The target is a cysteine desulfurase from Actinomycetota, possibly a single domain of it.

Target sequence: MIELDCRDLPCPRPIIELAKALPGVAVGDLLAVVARDPAARHDVPAWCRMRGQEYVGEERADDGAPRYVVRRLT

Starting nanobody sequence, numbered sequentially: QVQLVESGGGLVQAGGSLRLSCAASGFISSIYFYAWFRRAPGKEREFVAAIDLDEGLTFYTDSVKGRFTISRDHAKNTVSLQMNSLRPEDTAVYYCATGIRGSNENYWGQGTRVTVSA

A model of the two together, with the target as the first chain:
């Protein structure tokens, strides 16, 4: 699973990085974004709805930072 | 090192339109996105829209999708937010933001006030 380290990036940078990375992930595969900015909790699912991708859920990275998992559908 | 100046705010009736503009100056050669945020009275600042300068990808929060359009003018180093079908809930101070590669901090304008009356 490809993981984007956006821990120190404020909104909207994690979403920009997610959008840029997704074409490099095969359809059906997962992509994770680790982000500390609390806006990402709302922004990642919203981005998935906008772009027709699956929001899988929120996990925790090893250091406790939120990890948002998406699946590429298109 | 980057200065942002917003304009275009004002008073408008519900259902109306406004176009916000943001001009960037200073050390702008490495900026890679523009964004709009807003802060309603008594609420936290929230993301509204962004545009990526490398590919031109656009991003919107759910509540404005289909009503607001972000766009940029390469020649003038400006970003605009066309706001249509305005609702009283859109009343806020709107802030332009940007960032440069290699820095974790955003640069912010001073904001422009939008008031949507019923």
């Amino acid at each position: 699973m490809i993981e984007l380290d956006c821990r120190d990036l404020p909104c909207p940078r994690p979403i920009i990085e997610l959008a840029k990375a997704l074409p490099g992930v095969a359809v059906g595969d997962l992509l994770a974004v680790v982000a500390r900015d609390p806006a990402a909790r709302h922004d990642v699912p919203a981005w998935c709805r906008m772009r027709g991708q699956e929001y899988v859920g929120e996990e925790r990275a090893d250091d406790g930072a939120p990890r948002y998992v998406v699946r590429r559908l298109t | 090192q980057v200065q942002l100046v917003e304009s275009g705010g004002g008073l408008v009736q519900a259902g109306g339109s406004l176009r916000l503009s943001c001009a960037a100056s200073g050390f702008i050669s490495s900026i890679y996105f523009y964004a709009w945020f807003r802060r309603a009275p008594g609420k936290e600042r929230e993301f509204v829209a962004a545009i990526d300068l490398d590919e031109g990808l656009t991003f919107y929060t759910d509540s404005v999708k289909g009503r607001f359009t972000i766009s940029r003018d390469h020649a003038k180093n400006t970003v605009s937010l066309q706001m249509n079908s305005l609702r009283p809930e859109d009343t806020a101070v709107y802030y332009c933001a940007t960032g440069i590669r290699g820095s974790n901090e955003n640069y912010w304008g001073q904001g422009t006030r939008v008031t949507v009356s019923a």

All structures and binding outcomes here are computed, not measured.

Problem. The binder's Asp52, in CDR2, forms a salt bridge with target Lys20. How does the replacement D52E compare with the starting design?

Solution. It scores far above the start and becomes the current lead. Glu52 keeps the salt bridge and also packs against target Ile16 and Lys20. Its extra methylene probably supplies reach and nonpolar contact without sacrificing charge.

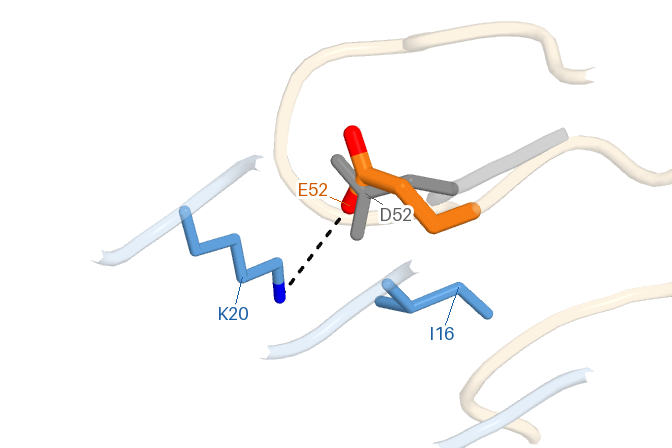
D52E, with the old side chain gray, the new one orange, and target Ile16 and Lys20 blue. Only one of the repeated predictions is pictured each time, with dashes for its possible hydrogen bonds; a bond that most other predictions lack is treated as absent in the text.

Problem. Binder Phe33, in CDR1, rests against target Pro12, Arg13 and Ile16, while Ser103, in CDR3, makes a backbone hydrogen bond to that arginine. What do F33L and S103A do together?

Solution. They are expected to reduce affinity greatly and are dropped. The variant cannot be placed reliably on the target, so losing the aromatic ring is only a possible cause.

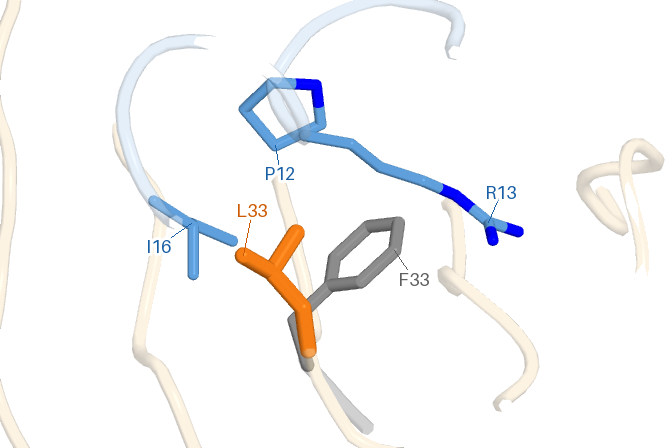
F33L overlaid on the earlier design's pose, beside target Pro12, Arg13 and Ile16.

Problem. In CDR2, Leu57 grazes target Ala19, and Phe59 covers target Ile15, Ile16, Ala19 and Trp47. How does a design with L57F and F59V fare?

Solution. It scores far below the current lead. Phe57 reaches target Lys20, but Val59 retains only target Ile15, and binder Asp54 loses its salt bridge. Valine is probably too small for this hydrophobic patch, though either replacement could contribute.

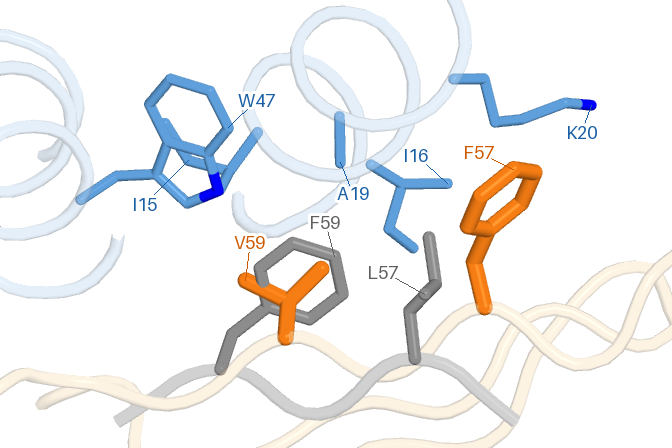
L57F and F59V with target Ile15, Ile16, Ala19, Lys20 and Trp47.

Problem. Tyr32, in CDR1, lies against target Arg13 and Ile16 and hydrogen-bonds to target Glu17. What follows from Y32Q?

Solution. Predicted affinity is about the same, and the current lead stays. Gln32 only brushes target Arg13, and binder Asn106 loses its hydrogen bond to that residue. These interactions apparently add little overall.

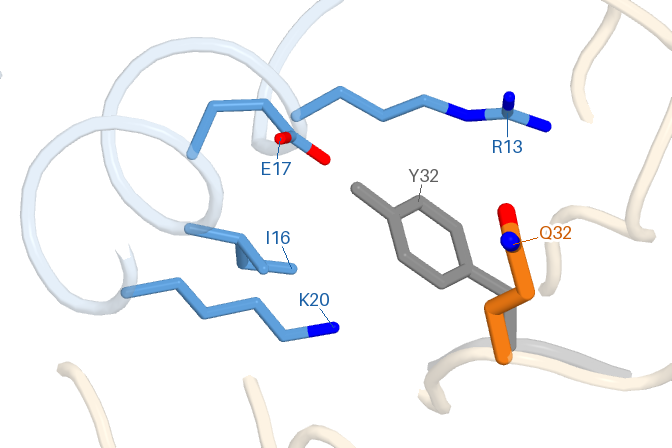
Y32Q with target Arg13, Ile16, Glu17 and Lys20.

Problem. Arg101, in CDR3, sits near the likewise positive target Lys20. What happens when R101N accompanies F33L, which replaces the ring against target Pro12, Arg13 and Ile16?

Solution. The design scores far below the current lead and yields no dependable model of the complex. Any relief of repulsion seems outweighed. Both designs containing Leu33 fall sharply, which points to the missing ring without isolating it.

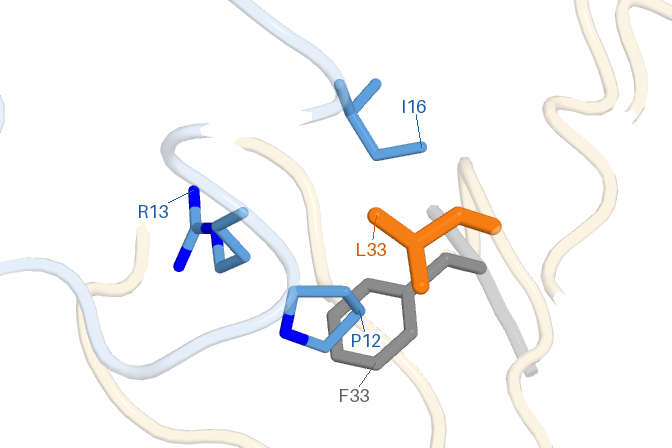
F33L with target Pro12, Arg13 and Ile16.

Problem. Binder Glu52 touches target Ile16 and pairs with target Lys20; binder Ser103 has a backbone hydrogen bond to target Arg13. What is the effect of E52L with S103E?

Solution. The pair is expected to reduce affinity sharply and is set aside. Glu103 preserves the backbone bond and Leu52 still touches target Ile16, but the salt bridges from binder positions 52 and 54 both vanish. Lost charge pairing is the likeliest cause.

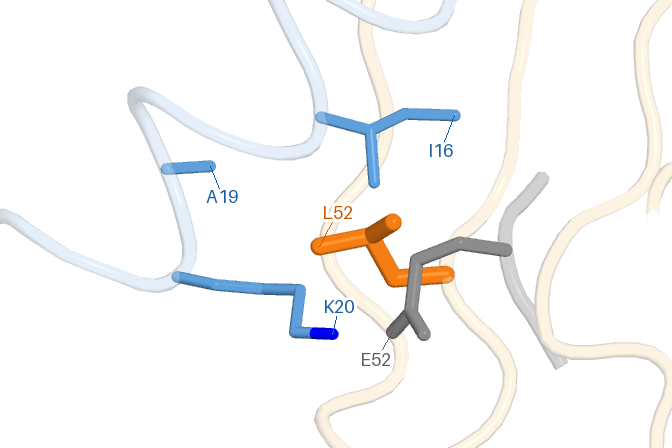
E52L with target Ile16, Ala19 and Lys20.

Problem. Leu57 in CDR2 and Gly99 in CDR3 make only glancing contact with target Ala19 and Arg13, respectively. Where do L57E and G99E leave the design?

Solution. It scores far below the current lead. Glu57 gains a salt bridge to target Arg51 and a hydrogen bond to target Trp47, and Glu99 pairs with target Arg13. However, binder Phe33, Phe37 and Glu52 each lose some packing. That disturbance, or the cost of stripping water from the new charges, may outweigh the gains.

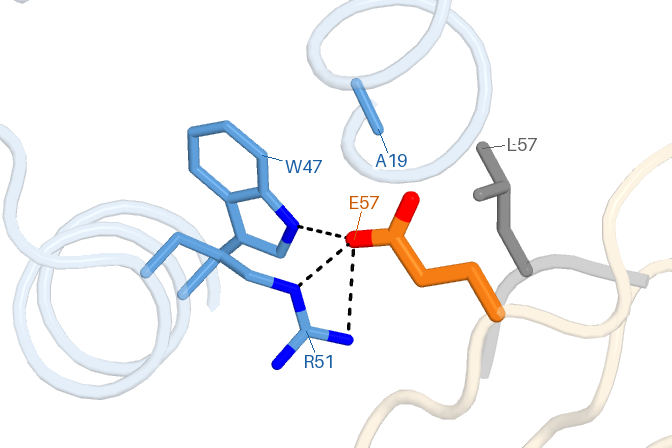
L57E with target Ala19, Trp47 and Arg51.

Problem. Ala35, in CDR1, touches target Pro12. Asn106, in CDR3, meets target Pro10 and hydrogen-bonds to the target's Arg13 and Cys11 backbone. How do A35K and N106I affect the prediction?

Solution. They are expected to reduce affinity greatly, and neither is kept. The binding geometry is uncertain. Lysine may crowd the proline, and isoleucine's side chain cannot form hydrogen bonds, so either could be responsible.

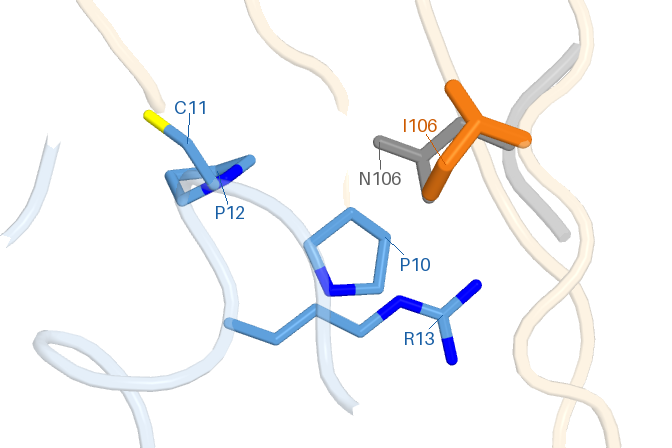
N106I overlaid on the earlier design's pose, beside target Pro10, Cys11, Pro12 and Arg13.

Problem. Ser103 and Glu105, in CDR3, both make backbone hydrogen bonds to target Arg13. What comes of S103E with E105H?

Solution. This design scores above the current lead and takes its place. Both bonds persist, and binder Ile100 adds another backbone bond to the same arginine, although binder Glu52 and Asp62 lose some packing. The loop may settle more favorably, but neither replacement can be credited alone.

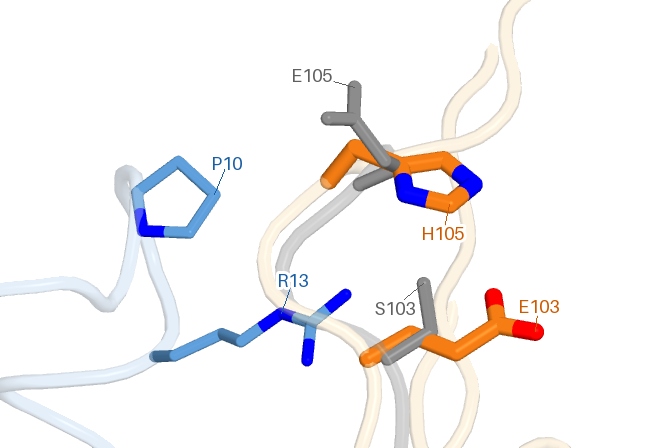
S103E and E105H with target Pro10 and Arg13.

Problem. Ala50, in CDR2, sits against target Pro12, and binder Asn106 still contacts target Pro10, Cys11 and Arg13. How does A50M with N106D compare?

Solution. It scores far below the current lead, with no trustworthy structure to explain why. One possibility is that aspartate, lacking asparagine's amide, cannot donate a hydrogen bond to the target backbone.

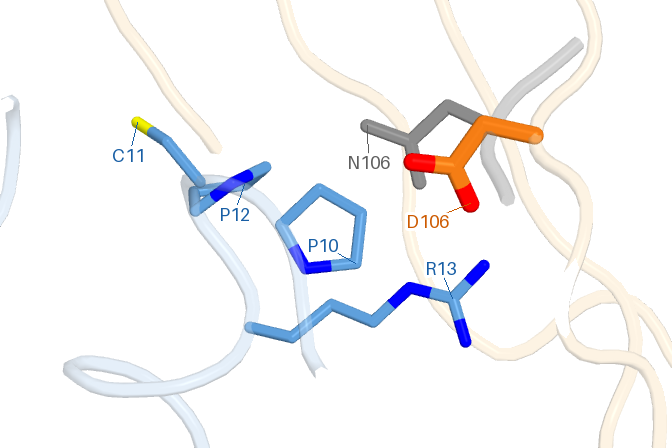
N106D overlaid on the earlier design's pose, beside target Pro10, Cys11, Pro12 and Arg13.

Problem. Thr58, in CDR2, has no consistent target contact, while Ile100, in CDR3, has its backbone bond to target Arg13. What do T58D and I100E bring?

Solution. The design scores about level with the current lead, which is retained. Asp58 merely skims target Met50, and Glu100 keeps the backbone bond. Neither side chain appears to matter much.

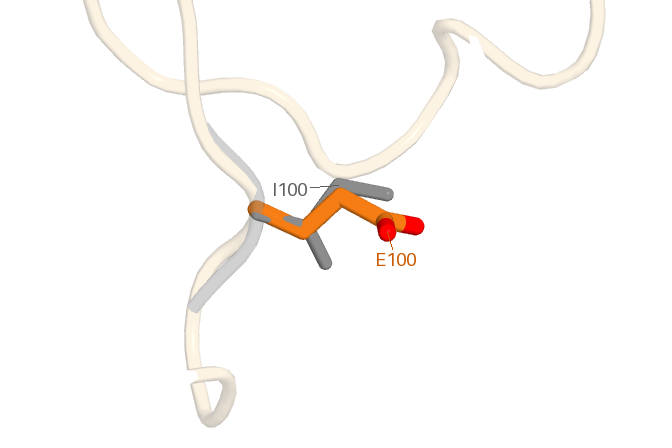
I100E, with no target residue near enough to be drawn.

Problem. In CDR2, Asp54 pairs with target Lys20, and Phe59 covers target Ile15, Ile16, Ala19 and Trp47. What is predicted for D54Q with F59Q?

Solution. They are expected to reduce affinity by a wide margin and are discarded. Gln59 touches target Ile15 and hydrogen-bonds to target Trp47 but covers less of the patch. Gln54 scarcely reaches target Lys20, and binder Glu52 loses its salt bridge too. Packing and charge losses probably both count.

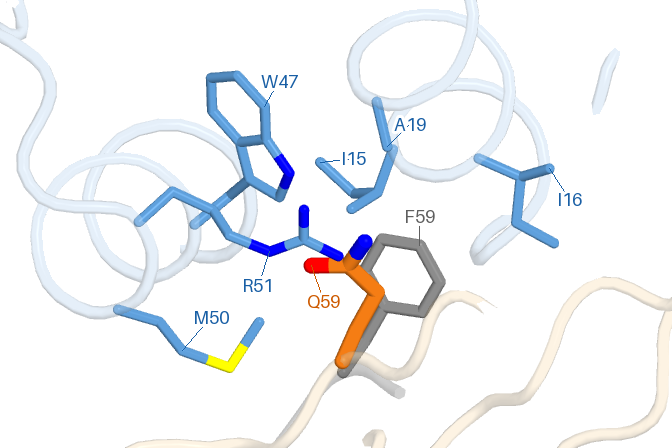
F59Q with target Ile15, Ile16, Ala19, Trp47, Met50 and Arg51.

Problem. Binder Asp54 bridges to target Lys20, and binder Leu57 lightly touches target Ala19 and Arg51. How do D54G and L57D fare?

Solution. The design scores below the current lead. Asp57 remains peripheral, Gly54 makes no lasting contact, and binder Glu52 again loses its salt bridge. This suggests that the acids at 52 and 54 hold the lysine together.

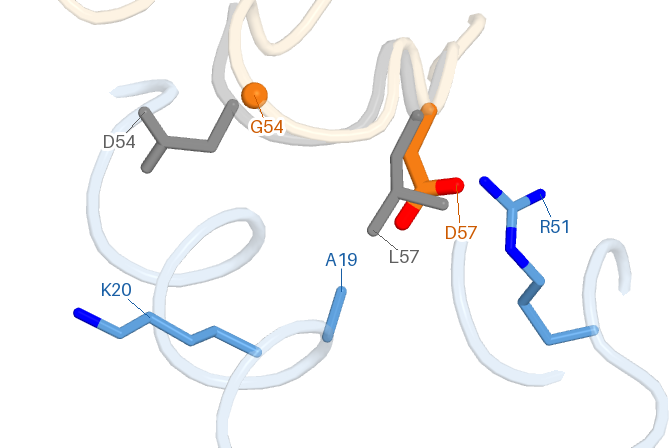
D54G and L57D with target Ala19, Lys20 and Arg51.

Problem. Binder Ala50 touches target Pro12, whereas binder Thr58 has no regular partner. What results from A50M with T58N?

Solution. Predicted affinity is essentially unchanged, so neither is carried forward. Met50 contacts target Pro12 and Ile16, and Asn58 makes a backbone hydrogen bond to target Arg51. Binder Phe59 trades target Ile16 and Ala19 for Asp43, Ala46 and Met50, so gains and losses may cancel. Methionine's fit here casts suspicion on N106D in the earlier pairing.

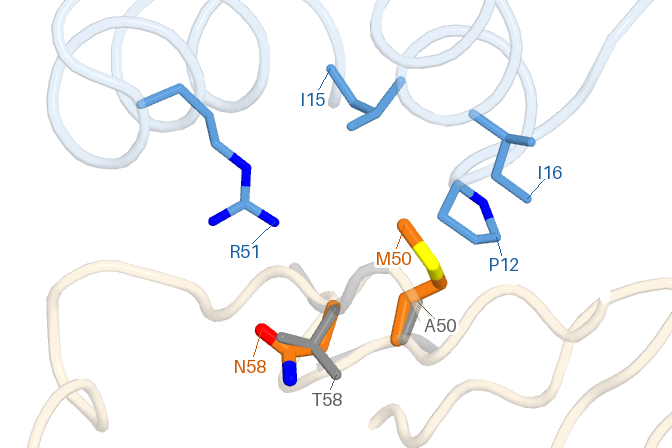
A50M and T58N with target Pro12, Ile15, Ile16 and Arg51.

Problem. In CDR1, Ile28 has no stable target contact, and Phe33 rests on target Pro12, Arg13 and Ile16. What do I28T and F33Y do?

Solution. They are expected to enhance affinity, and both enter the current lead. Tyr33 keeps the ring's contacts, and binder Tyr32 gains a hydrogen bond to target Glu17, while binder Ile100, His105 and Asn106 lose theirs to target Arg13. These contacts do not clearly explain the gain, though position 33 is the likelier source because it touches the target.

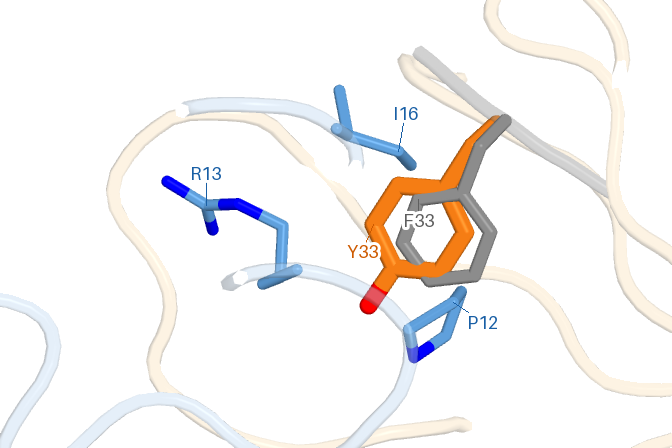
F33Y with target Pro12, Arg13 and Ile16.

Problem. Binder Tyr33 meets target Pro12, Arg13 and Ile16, and binder Asn106 hydrogen-bonds to the target's Cys11 backbone. How does Y33F with N106H score?

Solution. It scores below the current lead. Phe33 touches the same residues, while His106 packs against target Pro10 and Arg13 and hydrogen-bonds to the latter. Losing the tyrosine hydroxyl, the bond to the target backbone, or both may account for the decline.

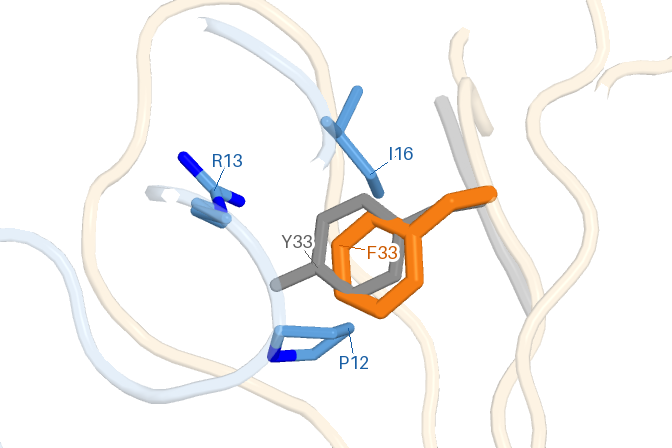
Y33F with target Pro12, Arg13 and Ile16.

Problem. His105, in CDR3, just grazes target Pro10. What happens when H105R is combined with Y33F, at the ring facing target Pro12, Arg13 and Ile16?

Solution. The combination is expected to reduce affinity, and the current lead stands. Phe33 keeps its packing, and binder Arg105 (through a backbone bond), Tyr32 and Asn106 gain hydrogen bonds to target Arg13, but Tyr32 loses its bond to target Glu17. Both designs with Y33F decline, which supports a role for the hydroxyl without proving it.

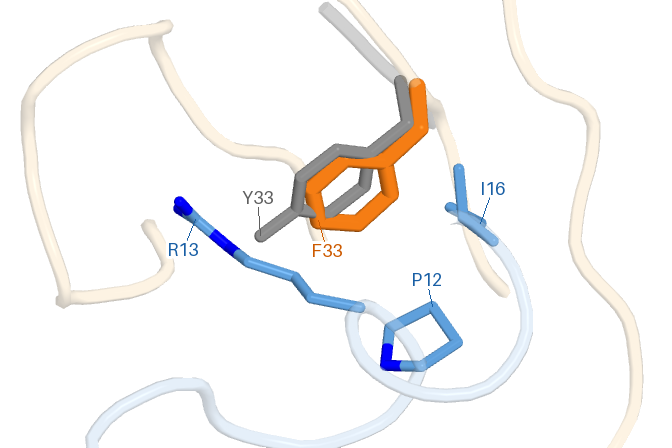
Y33F beside target Pro12, Arg13 and Ile16.

The best design overall carries I28T, F33Y, D52E, S103E and E105H. It scores far above the start, and its interface is predicted with confidence.

Final sequence: QVQLVESGGGLVQAGGSLRLSCAASGFTSSIYYYAWFRRAPGKEREFVAAIELDEGLTFYTDSVKGRFTISRDHAKNTVSLQMNSLRPEDTAVYYCATGIRGENHNYWGQGTRVTVSA

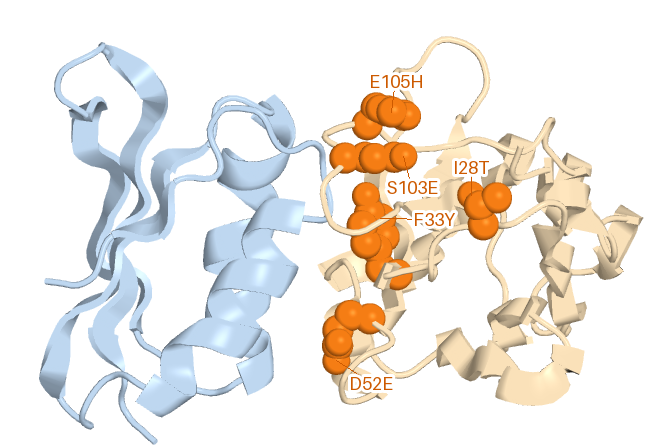
The final complex, with the target pale blue, the binder pale orange, and side chains that differ from the start as orange spheres.

Against this target, the predictions favor acids at binder positions 52 and 54 to pair with target Lys20. Glutamate at 52 is the only gain traced to a single replacement. They also favor aromatic rings at 33, apparently best as tyrosine, against target Pro12, Arg13 and Ile16, and at 59 over target Ile15, Ile16, Ala19 and Trp47. Around target Cys11 and Pro12, the preferred binder keeps a small Ala35, framework Phe37 and Phe47, and the amide of Asn106. Binder positions 32, 50, 58 and 100 tolerate some variation.

The predictions argue against neutralizing the acid pair, removing the ring at 33 or 59, or replacing Asn106, although that evidence comes from paired replacements. Extra salt bridges or hydrogen bonds to target Arg13 and Arg51 do not guarantee higher predicted affinity.